Client: The target is a PIN domain-containing protein from Brevundimonas.

Its sequence is: MIHLDTQVVAWLYLRKTKNLSDVAKRLLRRSGAPVISPLVVVELEILTELGRINPPSVPDMIAALEDQIGLVQSDASMSAVAQAACRFGWTRDPFDRLIVANAMADGARLITADQMILRHFDQAVW

The starting binder is: QETDEEINERALAILKENGIEVDKKGEEVTADELAEIREKLKDKYPGAMLLKMVLAVDEYRAKQ

A model of the two together, with the target as the first chain:
């Protein structure tokens, strides 16, 4: 099972596959449907509100990715994700913390270019 | 186990068998090309397989 962070989702939506590392491409090639935390959807809404990304709407963006790349959302319980988020403290960014915790709750690897996450989360890959 | 190259070759073979142009040097798969791939192959293959086909084409074109 492979999770994606918000930045990787945005790159796939924009078809910027050249931004992916060779490791990320190999993992996607060999894995089933890519998975996101529902917190990625929330972060995309905030980024859209801030003008950092400009999809028609975030629901449309997610529907397009479900159709185009087989994207699915994690069904881990909110209590399991919150419990996992309480087990570490190397980040105060609530989205990074909850997205990493959701990958932990699913026992998944996380594809991310974020150097803080790569340094501290053993299942983060780039 | 299949190698990365064998996986990509199989994906390219499927695309070519279905009449999809893969031999465009240096070009990433466009939105129009993805729409063609989906139209021709969505009933034969799952969406996660379509991502793998796009990655295979992008890698192939980058090496040409």
């Amino acid at each position: 099972m492979i999770h994606l962070d918000t930045q990787v989702v945005a790159w796939l939506y924009l078809r910027k596959t050249k931004n992916l590392s060779d490791v990320a491409k190999r993992l996607l090639r060999r894995s089933g449907a890519p998975v996101i935390s529902p917190l990625v959807v929330v972060e995309l809404e905030i980024l859209t509100e801030l003008g950092r990304i400009n999809p028609p709407s975030v629901p449309d963006m997610i529907a397009a990715l479900e159709d185009q790349i087989g994207l699915v959302q994690s069904d881990a319980s909110m209590s399991a994700v919150a419990q996992a988020a309480c087990r570490f403290g190397w980040t105060r960014d609530p989205f990074d913390r909850l997205i990493v915790a959701n990958a932990m709750a699913d026992g998944a690897r996380l594809i991310t270019a974020d150097q803080m996450i790569l340094r501290h989360f053993d299942q983060a890959v780039w | 186990q299949e190698t990365d190259e064998e996986i990509n070759e199989r994906a390219l073979a499927i695309l070519k068998e279905n009449g999809i142009e893969v031999d465009k040097k240096g070009e990433e798969v466009t939105a129009d090309e993805l729409a063609e791939i989906r139209e021709k192959l969505k009933d034969k293959y799952p969406g996660a397989m379509l991502l793998k086909m796009v990655l295979a084409v992008d890698e192939y074109r980058a090496k040409q």

Consultant: All structures and outcomes here are computed, so each verdict reflects a predicted interface score and not a laboratory measurement.

Client: The first design mutates Leu51 to Lys, in the binder's third helix. How does it fare?

Consultant: It is inferior by the score, so the starting binder remains the parent sequence, on which new mutations are made. Leu51 rests against the target's Leu28 and Ile69, whereas the lysine design has no reliable predicted placement. A charged group probably suits this hydrophobic patch poorly.

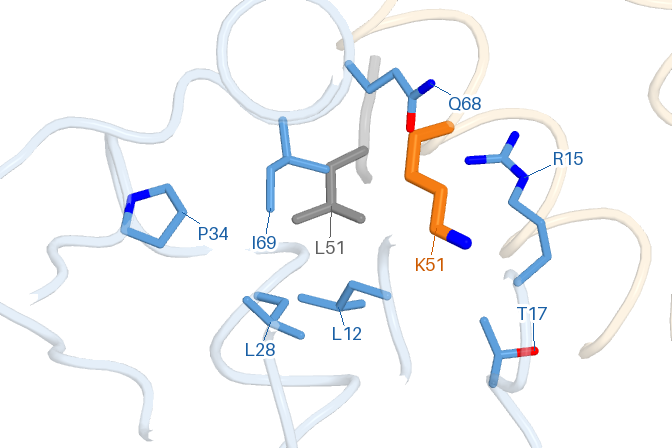
Leu51 to Lys near target Leu28 and Ile69, with the old side chain gray, the new one orange and target residues blue. Throughout, dashed lines are the polar contacts of just the one model drawn; the text follows the consensus of the predictions, so the two can differ.

Client: What about Leu51 to Val?

Consultant: The calculation disfavors it and cannot settle on a binding position. Valine is hydrophobic but shorter, so it may not reach the target's Leu28 and Ile69. It also branches next to the backbone, which helices tolerate less well.

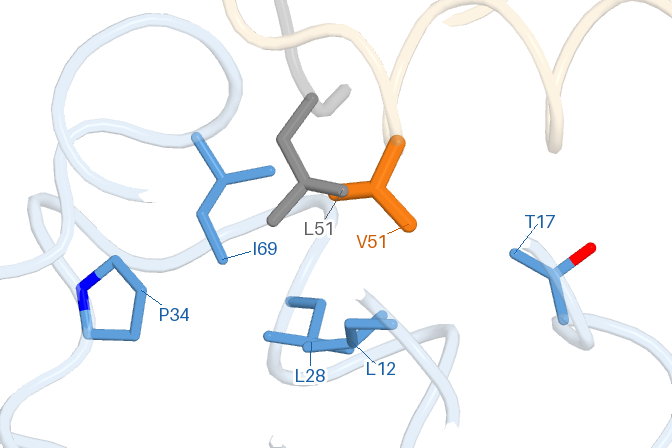
Leu51 to Val, with target Leu12, Leu28 and Ile69.

Client: And Leu51 to Trp?

Consultant: That is predicted to be deleterious too, again without a dependable complex. Since charged, smaller and larger replacements all lose, I infer that the target's Leu28 and Ile69 select for leucine's shape as well as its hydrophobicity.

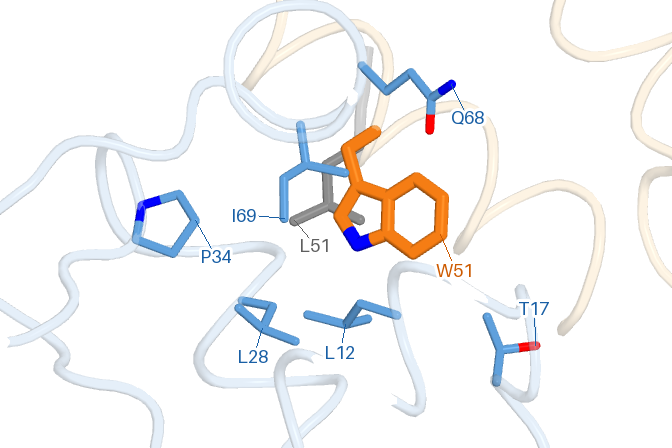
Leu51 to Trp, with target Leu28, Pro34 and Ile69.

Client: In the binder's first helix, what does Asp4 to Tyr do?

Consultant: The predicted effect is negative. Asp4 lies against the target's Arg26 and forms a salt bridge with its Arg30. With tyrosine the binder's placement becomes uncertain, plausibly because a neutral ring cannot replace the charge pairing.

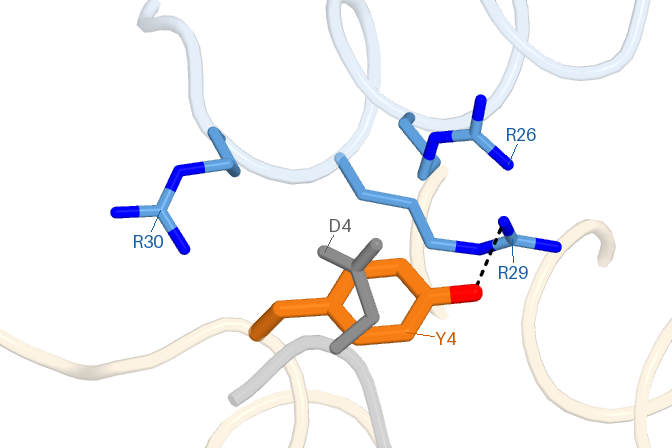
Asp4 to Tyr beside target Arg26, Arg29 and Arg30.

Client: Suppose a design combines Ile7 to Glu with Lys52 to Ala.

Consultant: It is expected to be a weaker binder, with no trustworthy docked structure. In the parent sequence, Ile7 leans on the target's Arg29 and Arg30. Lys52, from the third helix, also meets Arg29 and hydrogen bonds to the backbone of target Ser31. Either mutation, or both, could be responsible.

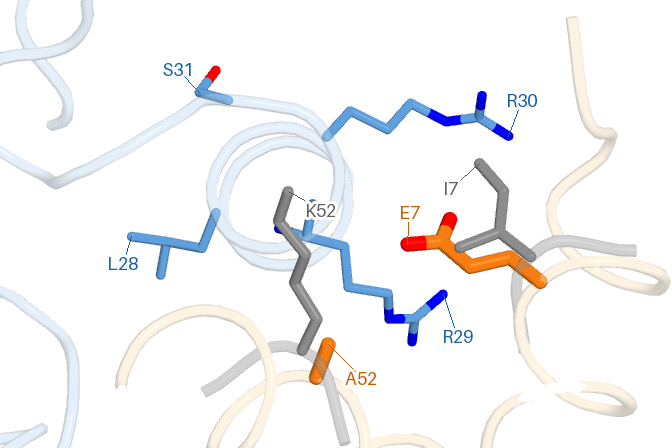
Ile7 to Glu and Lys52 to Ala, with target Arg29, Arg30 and Ser31.

Client: How does Asp4 to Ala compare with the parent sequence?

Consultant: It is disfavored by the calculation, and its binding position is unresolved. Alanine is small and comfortable in helices, but cannot form the salt bridge to target Arg30. Taken with the tyrosine design, this suggests that the missing negative charge matters more than size.

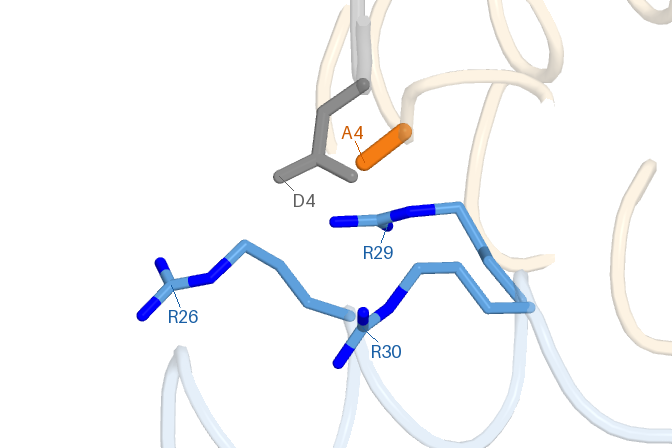
Asp4 to Ala beside target Arg26, Arg29 and Arg30.

Client: What happens with Ala48 to Gly plus Lys52 to Asn, both in the third helix?

Consultant: The pair is inferior by the score and yields no convincing complex. Ala48 only grazes the target's Gly32, Ala33, Ile69 and Gly70. Glycine may loosen the helix, and asparagine may be too short to reach target Arg29 and Ser31 as lysine does, but the effects cannot be separated.

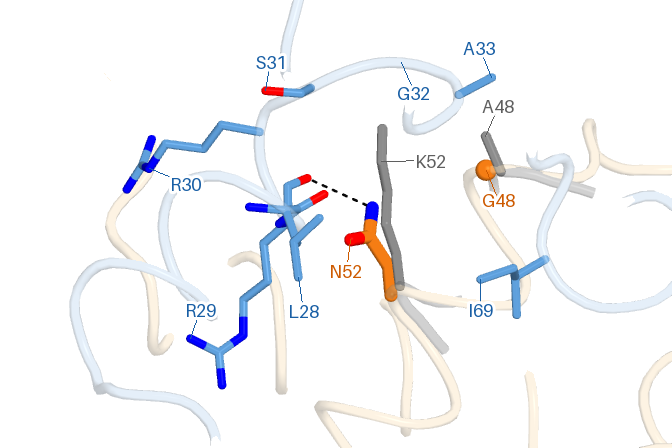
Ala48 to Gly and Lys52 to Asn, with target Arg29, Ser31, Ala33 and Ile69.

Client: And Arg38 to Leu, in the second helix?

Consultant: It is predicted to be neutral and is not carried forward. Leucine keeps the contact with target Gln68 but gives up the salt bridge to target Asp67. The binder's Lys42 now pairs with Asp67, which may compensate, although the binder's Glu39 also brings a like charge close to it.

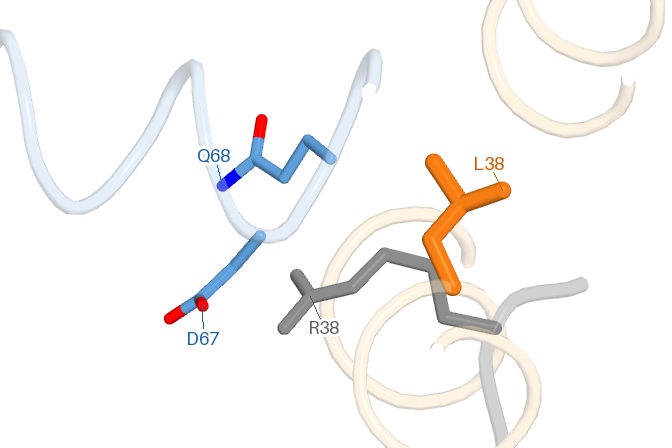
Arg38 to Leu, with target Asp67 and Gln68.

Client: What is the effect of Asn8 to Gln, in the first helix?

Consultant: The predicted effect is negative. Asn8 sits against the target's Arg29 and hydrogen bonds to it, while the glutamine design cannot be placed with confidence. Both carry an amide, so the extra length may spoil the geometry.

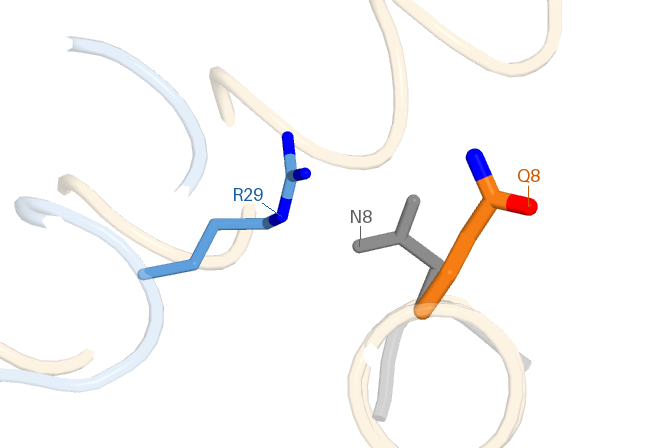
Asn8 to Gln beside target Arg29.

Client: How about Leu50 to Phe, in the third helix?

Consultant: This design is superior by the score and becomes the parent sequence. Both side chains only brush the target's Gln68, and the binder's Leu34 loses its contact with target Arg15, so the contacts do not explain the gain. The ring might improve packing within the binder.

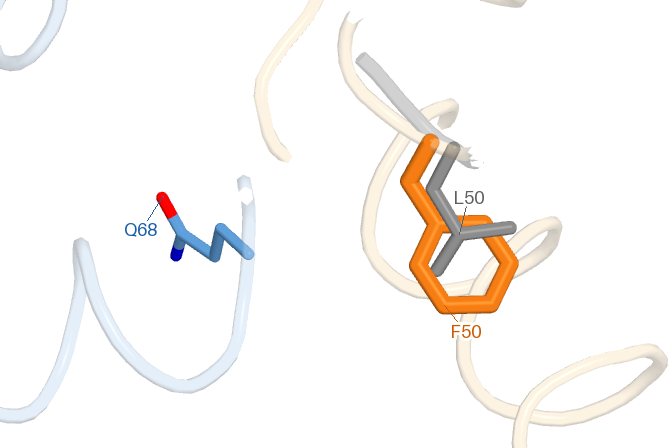
Leu50 to Phe near target Gln68.

Client: With Phe50 in place, what does Glu2 to Tyr do?

Consultant: It is predicted to be deleterious. This loop position hydrogen bonds to the target's Arg30 through its own backbone, and tyrosine preserves that bond. No lost contact accounts for the result, though removing an acid may reduce attraction to the arginine-rich surface.

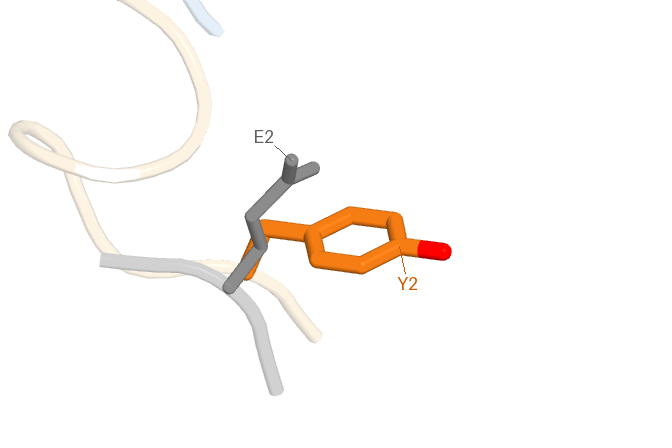
Glu2 to Tyr, with no target residue close enough to be drawn.

Client: And Ile7 to Tyr?

Consultant: That design is expected to be a much weaker binder. Isoleucine nestles against the target's Arg29 and Arg30, but with tyrosine no reliable arrangement emerges. Arginines have hydrocarbon stems beneath their charged tips, and these may accommodate a compact nonpolar group better than a long phenolic one.

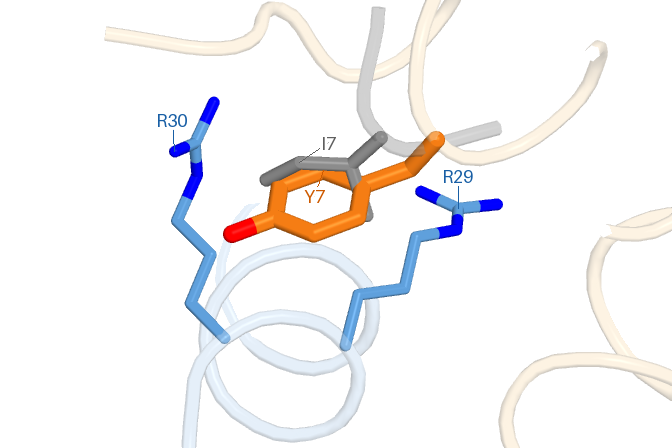
Ile7 to Tyr beside target Arg29 and Arg30.

Client: What about Gly47 to Ala, in the third helix?

Consultant: The calculation favors it, so Ala47 joins Phe50 in the parent sequence. Glycine lightly touches the target's Gln68, Ile69 and Gly70, and alanine extends that faint contact to Glu66 and Asp67. The added methyl may steady the helix or fill a little space at the interface.

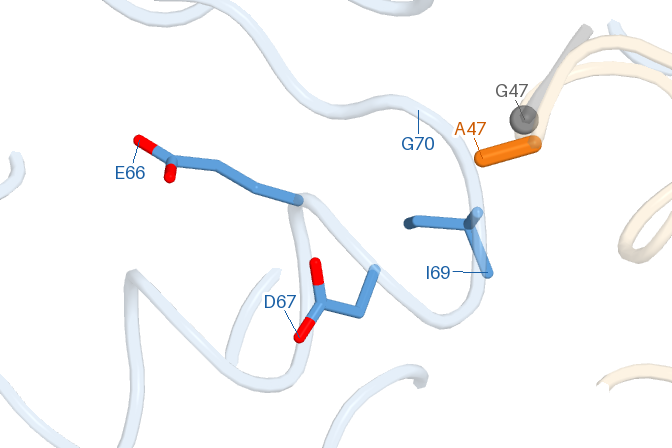
Gly47 to Ala, with target Glu66, Asp67, Ile69 and Gly70.

Client: How does Glu28 to Asp, in a binder loop, turn out?

Consultant: It is about level by the score, and Glu28 stays. Both acids lie against the target's Lys18, and aspartate adds a salt bridge to it. Such a bridge between loops may bring little net benefit, since water competes for both charges.

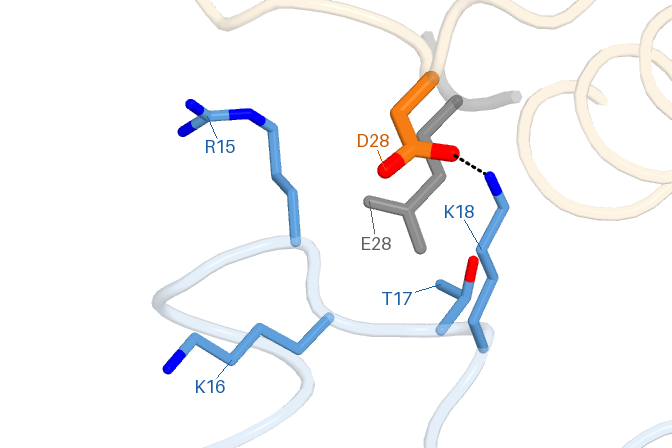
Glu28 to Asp, with target Arg15, Lys16, Thr17 and Lys18.

Client: What does Ile7 to Glu do as a single mutation?

Consultant: It is strongly disfavored by the calculation. Isoleucine's packing against target Arg29 and Arg30 gives way to an uncertain complex. An acid might seem a natural partner for arginines, but this result and the tyrosine one suggest that position 7 needs a compact hydrophobic side chain.

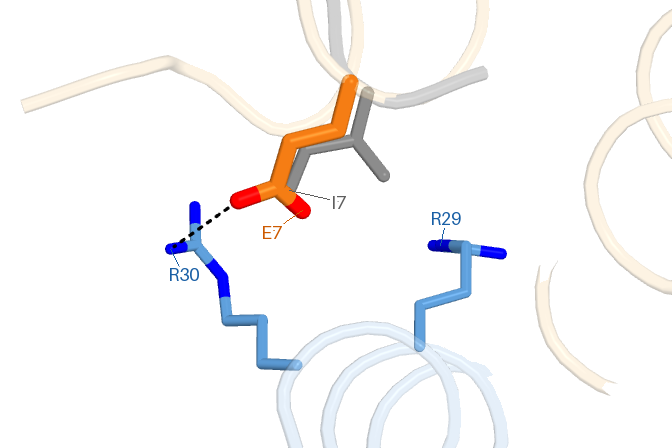
Ile7 to Glu beside target Arg29 and Arg30.

Client: And Ala31 to Trp, in the second helix?

Consultant: The design is inferior by the score. Alanine scarcely reaches the target's Arg15, whereas tryptophan contacts target Tyr13, Arg15, Ala64 and Gln68 and hydrogen bonds to the Tyr13 backbone. The binder's Leu55 also gains contact with target Leu28. These additions do not explain the decline, though fitting the large ring may carry a cost.

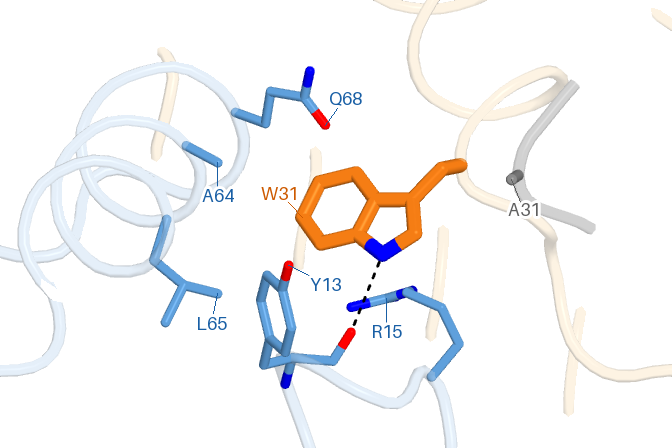
Ala31 to Trp among target Tyr13, Arg15, Ala64 and Gln68.

Client: What about Ala31 to Asn?

Consultant: The predicted effect is neutral, so Ala31 is retained. Asparagine makes fuller contact with the target's Arg15 than alanine does, but as with tryptophan, more contact here brings no advantage.

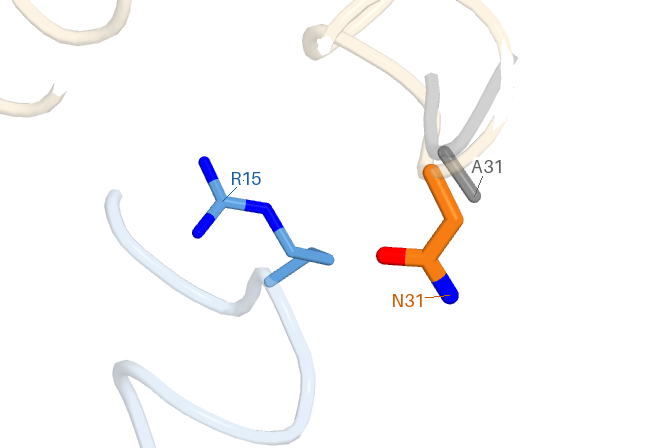
Ala31 to Asn beside target Arg15.

Client: How does a design with Ala11 to Asn and Glu59 to Asp fare?

Consultant: It is predicted to be beneficial, and both mutations enter the parent sequence. Position 11, in the first helix, has no consistent target contact before or after. In the third helix, Glu59 forms a salt bridge with target Arg29, while Asp59 bridges both Lys25 and Arg29. The binder's Leu55 also gains contact with Lys25, and its Asn8 stops packing against Arg29. The added charge pairing is a plausible cause, but neither mutation is tested alone.

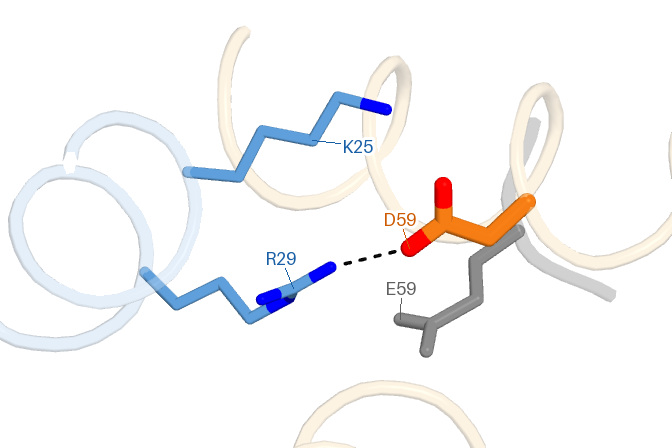
Glu59 to Asp, with target Lys25 and Arg29.

Client: What does Ala48 to Leu do?

Consultant: The calculation disfavors it, so Ala48 stays. Either side chain rests on the target's Ala33. Elsewhere, the binder's Leu55 trades target Lys25 for Leu28, and its Asn8 again packs against target Arg29. The larger side chain may nudge the third helix into a less suitable position.

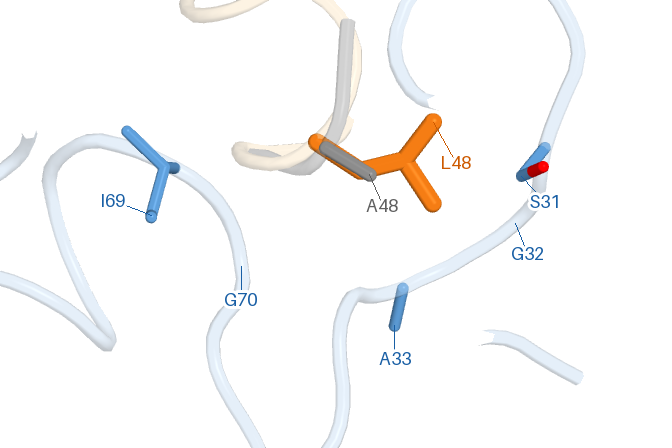
Ala48 to Leu, with target Gly32, Ala33, Ile69 and Gly70.

Client: Which design ranks highest overall?

Consultant: The one carrying Ala11 to Asn, Gly47 to Ala, Leu50 to Phe and Glu59 to Asp. It is far superior to the starting binder by the score, and its interface is predicted with confidence.

Its sequence is: QETDEEINERNLAILKENGIEVDKKGEEVTADELAEIREKLKDKYPAAMFLKMVLAVDDYRAKQ

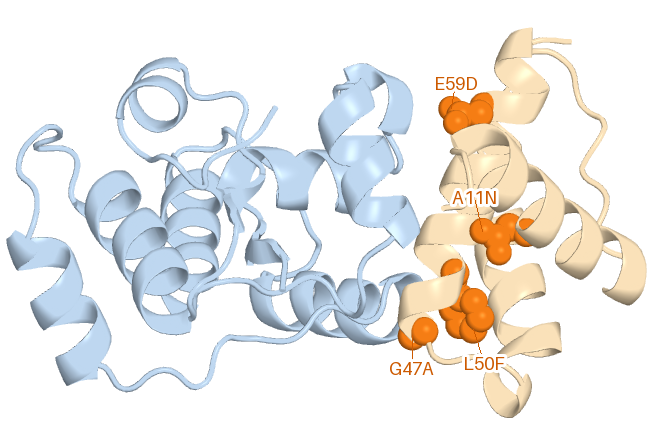
The whole final complex, with the target pale blue, the binder pale orange and side chains that differ from the start as orange spheres.

Client: So what does this target want from a binder?

Consultant: The predictions favor closely fitted hydrophobic side chains, with Leu51 on the target's Leu28 and Ile69, and Ile7 against its Arg29 and Arg30. They also favor acids facing the target's basic helix. In the best design, Asp4 pairs with target Arg26, Arg29 and Arg30, and Asp59 with target Lys25 and Arg29. The binder's Asn8 offers Arg29 a short amide, and its Lys52 reaches the backbone of target Ser31, though Lys52 is never mutated alone.

Along the third helix, the calculation prefers alanine at 47 and 48 and phenylalanine at 50, which rests on target Gln68 in the best design. Binder positions 28 and 38 each tolerate the one replacement tried.

The predictions argue against charging or resizing Leu51, putting glutamate or tyrosine at 7, removing the acids at 2 and 4, lengthening Asn8, and placing bulky residues at 31 or 48, even where a larger side chain touches more of the target.